Designing a nanobody against a leucine-rich repeat protein

A phenylalanine next to a glutamate in a loop marks this site on the target, a leucine-rich repeat protein from Oscillospiraceae. All structures here are computed, and every verdict on binding is a prediction drawn from a modeled interface, not a measurement.

Target: MSENKDFVIKKGVLGKYKGSSRDVVIPKRVTEIGESAFEDCTGLTNVTIPEGVTKIGEFAFLNCTGLT

Starting nanobody: QVQLVESGGGVVQPGRSLRLSCAASGSLFSIYLMGWYRQAPGKQRELVASISTRSGRTNYADSVKGRFTISRDNSKNTMYLQMNSLKPEDTAVYYCYAFQLRIGNPGDLSQYYYWGQGTQVTVSS

This is the structural model for those sequences.
């Protein structure tokens, strides 16, 4: 499972996920997923995006090969 | 709902060119990325190229950089992949994809992807 320390969040913007979990729950305080935040997270299989997210940055999930 | 219709695949000799098209229709608001994946027999599906619908920024797999160009015609909601200097290793089924954010249901990211049915590209001497 993902841990709070694995998320780089500033003013509601998730700038980077630093963990390696297969199942990631994005904290509810996040309102934007930043550019390349999950780029090359090849181990991801599930991501929970909270309802408050209104923007996804460019290439946020680029090359997440475990997602289909 | 988003529907993607691909065209332009075929059989060509090495060194030749093909241009793939992907026409998008339906509820196109909130599409953030479009692009192409490909899958050769016995291999995993791999990302080939992507283009941002907002800025036009592009991303390419290393194996196609300098040979393939992705572009988008904003007026027709159509995306293109110009494939130059084709090699036998480019032989694959090419799939157009679109990534659209939908707010409300947490879960598997696969539900945010839309896929075309695929078009065969065969490069053989």
């Amino acid at each position: 499972m993902s841990e709070n320390k694995d998320f780089v969040i500033k003013k509601g913007v998730l700038g980077k996920y630093k963990g390696s979990s297969r199942d990631v729950v994005i904290p509810k305080r996040v309102t934007e997923i930043g550019e390349s935040a999950f780029e090359d997270c090849t181990g991801l299989t599930n991501v929970t995006i909270p309802e408050g997210v209104t923007k996804i940055g460019e290439f946020a999930f680029l090359n997440c090969t475990g997602l289909t | 709902q988003v529907q993607l219709v691909e065209s332009g695949g075929g059989v060509v000799q090495p060194g030749r060119s093909l241009r793939l098209s992907c026409a998008a229709s339906g509820s196109l608001f909130s599409i953030y990325l479009m692009g192409w994946y490909r899958q050769a027999p016995g291999k995993q599906r791999e990302l080939v190229a992507s283009i941002s619908t907002r800025s036009g920024r592009t991303n390419y797999a290393d194996s196609v950089k300098g040979r393939f160009t992705i572009s988008r015609d904003n007026s027709k909601n159509t995306m293109y992949l110009q494939m130059n200097s084709l090699k036998p290793e480019d032989t694959a089924v090419y799939y157009c994809y679109a990534f659209q954010l939908r707010i409300g249901n947490p879960g598997d990211l696969s539900q945010y992807y839309y896929w075309g049915q695929g078009t065969q590209v065969t490069v053989s001497s």

Numbering runs sequentially along each chain, not by an antibody scheme. Replacements are always in the binder, and each design is built on and compared with the best design so far.

1. What do D108R and L109V do in CDR3? The design outperforms the start in silico, and both are kept. Asp108 grazes the target's Thr45, Asn46 and Val47, whereas Arg108 has no steady partner. Leu109 packs against target Val47, Phe61 and Leu67, while the smaller Val109 meets Ile49. The binder also shifts position, so the gain may reflect a new overall fit.

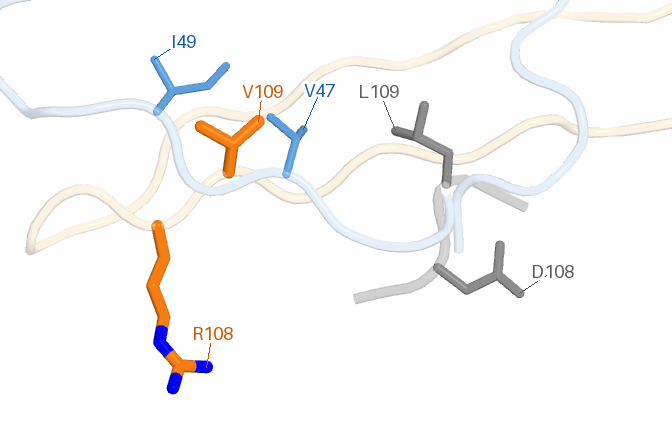
L109V and D108R near target Val47 and Ile49, with the old binder laid onto the new pose, old side chains gray, new ones orange and target residues blue. The close-ups each come from a single predicted structure, whose polar contacts are dashed; only those that persist from model to model count as bonds in the text.

2. How do S52T and R57Q fare in CDR2? They underperform badly in silico and are dropped. Ser52 donates a hydrogen bond to the target's Glu58, and Arg57 forms a salt bridge with Glu35 while lying against Phe59. The new design has no reliable pose. Losing a positive charge beside two glutamates is a plausible cause, though threonine's extra methyl may contribute.

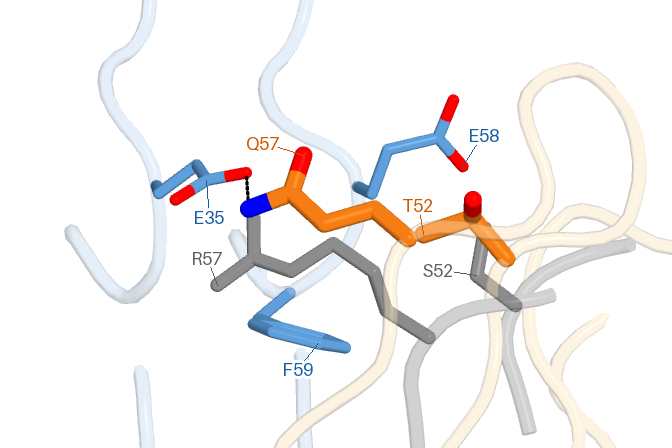
R57Q and S52T with target Glu35, Glu58 and Phe59.

3. What follows from F99I in CDR3? It outperforms the best design so far in silico and is kept. Phe99 rests on the target's Phe61 and Leu67, while Ile99 has no lasting contact, and binder Leu33 loses touch with target Leu62. However, the binder's Val109 gains a backbone hydrogen bond with Val47, and its Gln111 bonds to the backbones of Phe61 and Leu67. Removing the ring may let CDR3 settle closer.

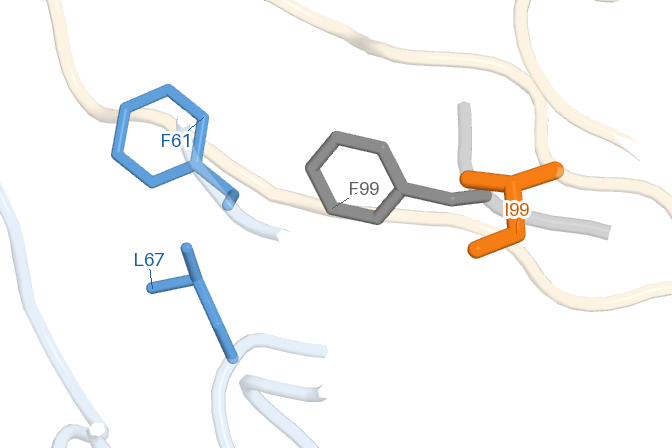
F99I with target Phe61 and Leu67.

4. What about R108S with V109F in CDR3? The pair underperforms by a wide margin in silico and is discarded. By now Arg108 hydrogen-bonds to the target's Asn46, and Val109 nestles among Val47, Ile49, Phe61 and Leu67. With the replacements, the binder cannot be placed with confidence. A phenyl ring may crowd that hydrophobic patch, and serine may fall short of Asn46.

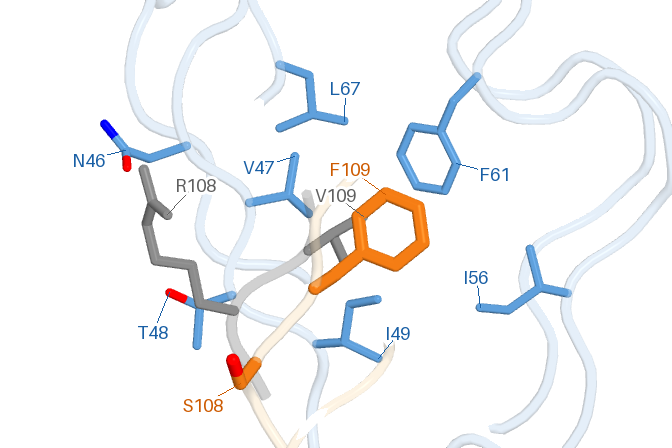
V109F and R108S with target Asn46, Val47, Ile49, Phe61 and Leu67.

5. How does L33R in CDR1 compare? In silico it underperforms severely, so leucine stays. Leu33 lies against the target's Phe59, and with arginine no convincing pose emerges. A long, charged side chain may be hard to accommodate against this ring.

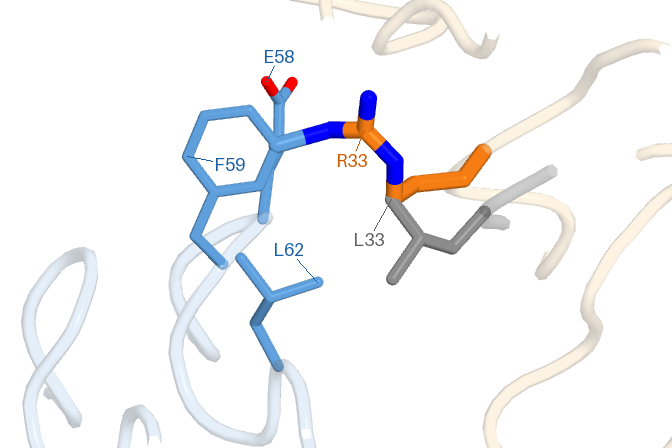
L33R with target Glu58, Phe59 and Leu62.

6. And L33Q in CDR1 with S110D in CDR3? This design underperforms heavily in silico and is set aside. Leu33 touches the target's Phe59 and Ser110 touches Thr68, but the new arrangement is too uncertain to read. Glutamine, like arginine, may be too long and polar for position 33, although the added negative charge at 110 could also be responsible.

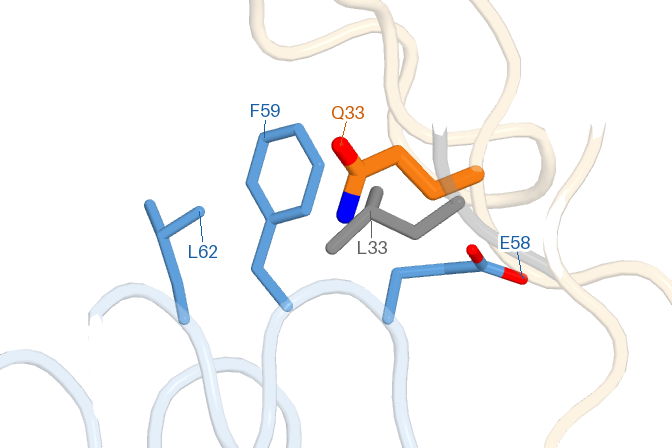
L33Q with target Glu58, Phe59 and Leu62.

7. What happens with S52N in CDR2 and V109F in CDR3? They greatly underperform in silico, and neither is kept. The original residues supply Ser52's bond to target Glu58 and Val109's backbone bond and hydrophobic packing; the new ones yield no dependable pose. Both designs carrying Phe109 fare this way, which suggests crowding, but it is never tested alone.

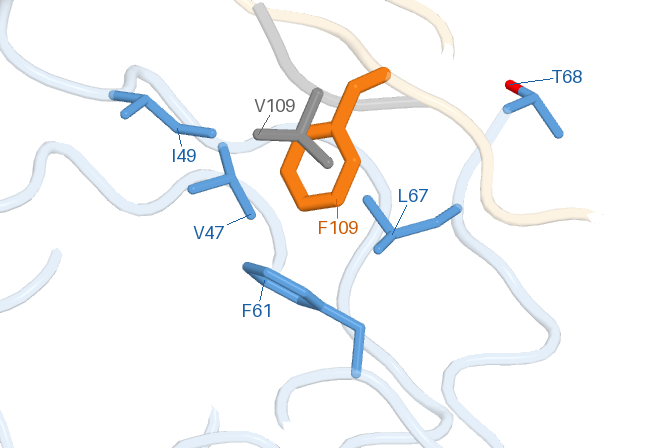
V109F with target Val47, Ile49, Phe61 and Leu67.

8. What does Y113E do in CDR3? It underperforms sharply in silico and is dropped. Tyr113 only brushes the target's Cys64 and Thr65, yet with glutamate the binder finds no credible placement. Such light contact does not explain so large a loss.

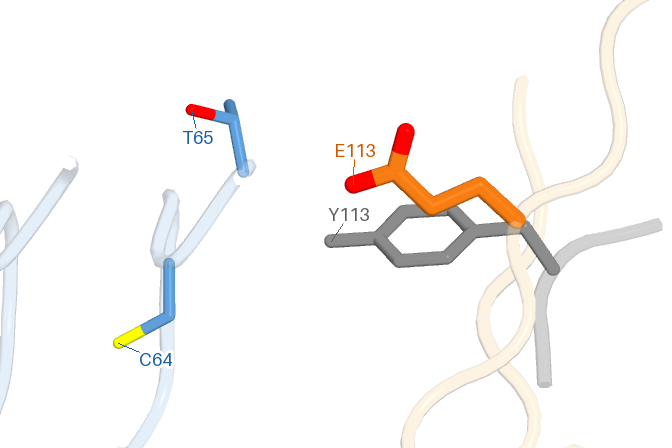
Y113E with target Cys64 and Thr65.

9. How does Y113L fare at the same position? It too underperforms by far in silico, and tyrosine stays. Leu113 makes no steady contact with the target's Cys64, Thr65 or any other residue, and binder Gln111 loses its bonds to the backbones of target Phe61 and Leu67. Charge alone therefore seems not to be the issue.

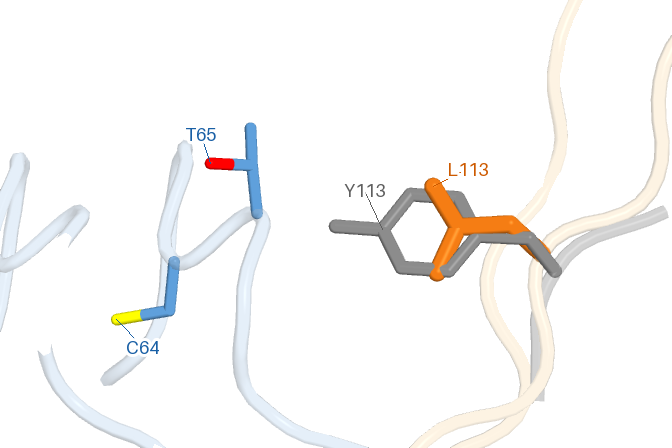
Y113L with target Cys64 and Thr65.

10. And Y113V? This design also underperforms heavily in silico and is discarded. Valine has no lasting target contact, and the same two Gln111 bonds disappear. Together, the three replacements suggest that tyrosine's ring or hydroxyl helps hold this stretch of CDR3 in position.

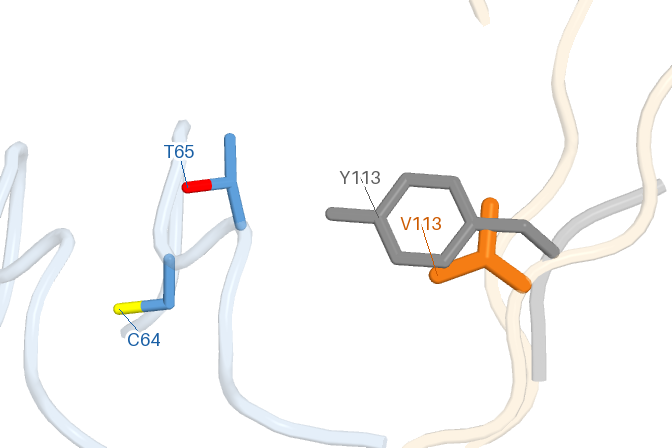
Y113V with target Cys64 and Thr65.

11. What comes of L33T in CDR1 with R108H in CDR3? The design roughly matches the best design so far in silico and is not adopted. Thr33 keeps leucine's contact with the target's Phe59, so a compact side chain appears acceptable. His108 gives up the bond to Asn46 and only skims Val47. New packing of binder Ser50 on target Leu62, and Ser52 on Phe59, may compensate.

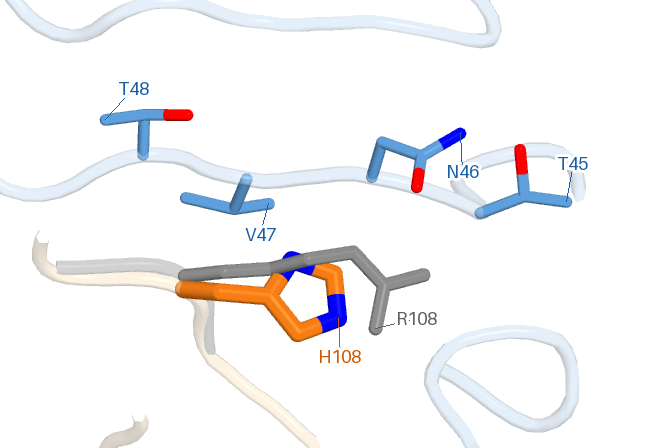
R108H with target Thr45, Asn46, Val47 and Thr48.

12. How do S50R and S52A compare in CDR2? They finish about level in silico and are not carried forward. Ser50 grazes the target's Phe59 and Leu62, and Arg50 only Leu62. Ala52 trades the hydrogen bond to Glu58 for packing against Glu58 and Phe59, while the backbones of binder Arg54 and Ser55 now bond to that glutamate. These gains may offset lost framework contacts, those of Tyr37 with target Asn63 and Leu47 with Leu62 and Asn63.

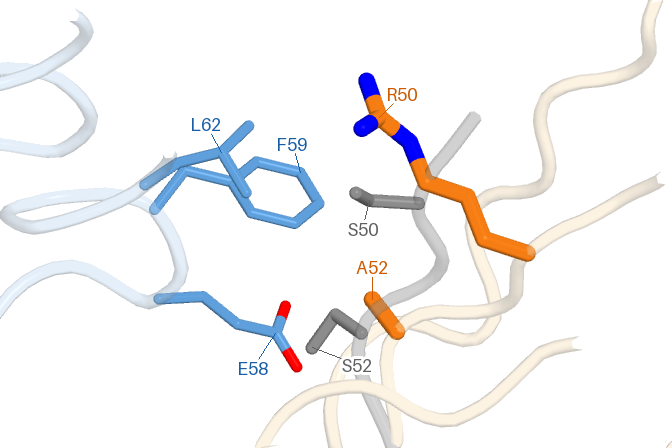
S52A and S50R with target Glu58, Phe59 and Leu62.

13. What is the effect of Y32N in CDR1? It outperforms the best design so far in silico and is kept. Tyr32 makes only glancing contact with the target's Phe61, and Asn32 has no steady partner. Meanwhile, binder Tyr113 gains a hydrogen bond to the backbone of target Cys64. The benefit seems indirect, perhaps from giving CDR3 room to adjust.

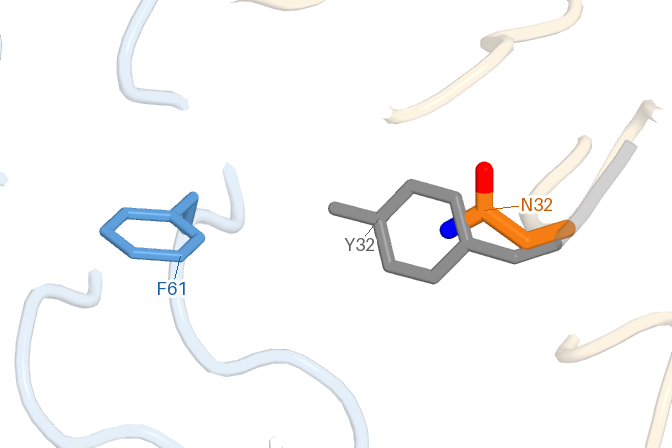
Y32N with target Phe61.

14. What about G107S with V109I in CDR3? The pair underperforms in silico and is dropped. Both positions keep their backbone bonds, 107 to the target's Ile49 and 109 to Val47, and Ser107 adds packing against Ile49. But Ile109 no longer packs against Val47, and binder Leu101 loses contact with target Phe61. Extra bulk at either position may disturb a snug fit.

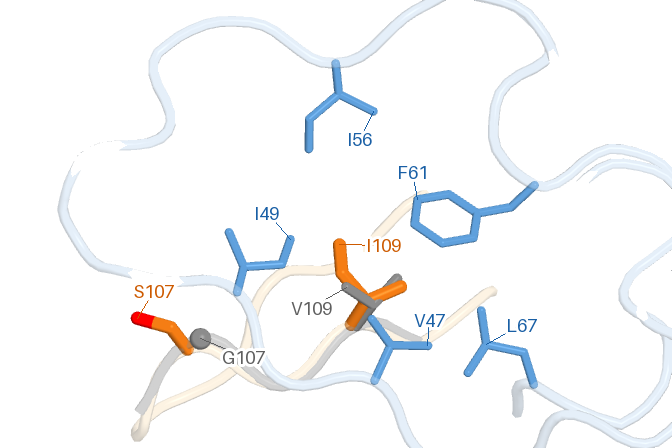
V109I and G107S with target Val47, Ile49, Ile56, Phe61 and Leu67.

15. How do N105P and Y112V fare in CDR3? Together they outperform the best design so far in silico, and both are kept. Neither position holds a steady target contact before or after, so contacts do not explain the gain. Proline might stiffen the loop, but its effect cannot be separated from valine's.

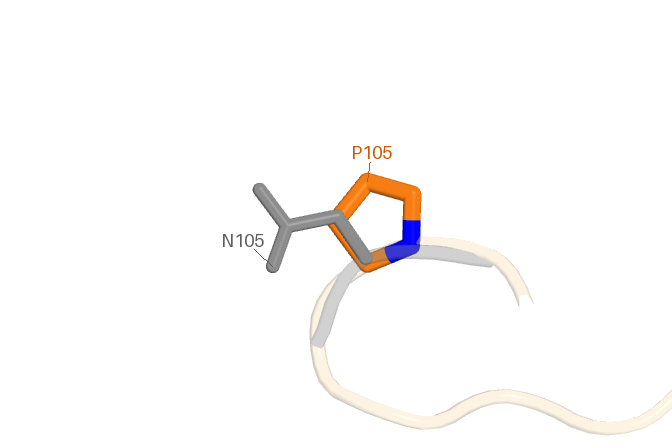
N105P, with no target residue close enough to be drawn.

16. What does L101Y do in CDR3? It underperforms by a large margin in silico, so leucine stays. Leu101 packs against the target's Ile56 and Phe61, whereas Tyr101 hydrogen-bonds to the backbone of Glu58. Binder Ile103 also loses target Ile56, and Gln111 loses its bond to the Phe61 backbone. One new polar contact apparently cannot repay the disrupted packing.

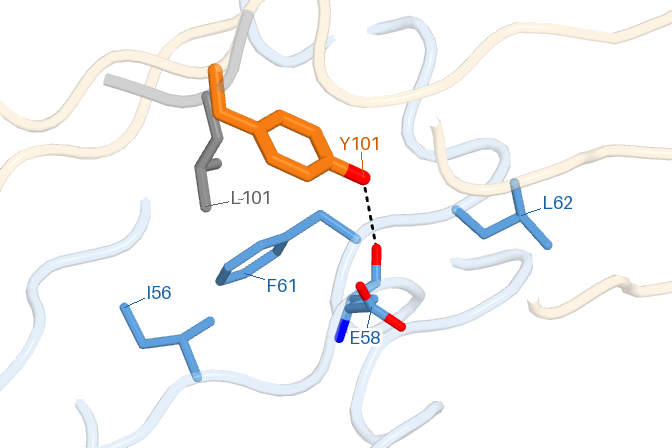
L101Y with target Ile56, Glu58, Phe61 and Leu62.

The overall best is design 15, carrying Y32N, F99I, N105P, D108R, L109V and Y112V. It far outperforms the start in silico, and its interface is predicted with confidence.

Final nanobody: QVQLVESGGGVVQPGRSLRLSCAASGSLFSINLMGWYRQAPGKQRELVASISTRSGRTNYADSVKGRFTISRDNSKNTMYLQMNSLKPEDTAVYYCYAIQLRIGPPGRVSQVYYWGQGTQVTVSS

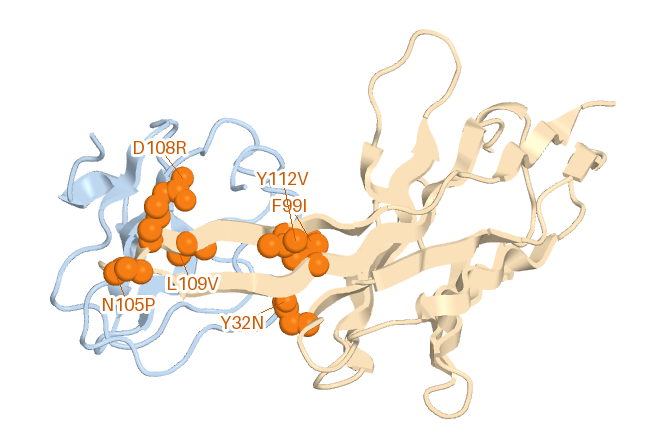
The final complex, with the target pale blue, the binder pale orange and side chains that differ from the start as orange spheres.

What does this target want from a binder? The predictions favor aliphatic CDR3 side chains on its hydrophobic patch: Val109 against target Val47, Ile49, Phe61 and Leu67, Leu101 against Ile56 and Phe61, and Ile103 against Ile56. The binder's Gly107, Val109, Gln111 and Tyr113 hydrogen-bond to the target's backbone, and its Arg108 reaches Asn46.

Around target Phe59, the predictions favor leucine or threonine at binder position 33, a small residue at 52 beside Glu58, and arginine at 57 to pair with Glu35. Framework Tyr37 and Leu47 add contacts around target Leu62 and Asn63. The modeled results argue against aromatic rings at binder positions 32, 99 and 101, against replacing Tyr113, and, less certainly, against extra bulk at 109 or long polar side chains at 33.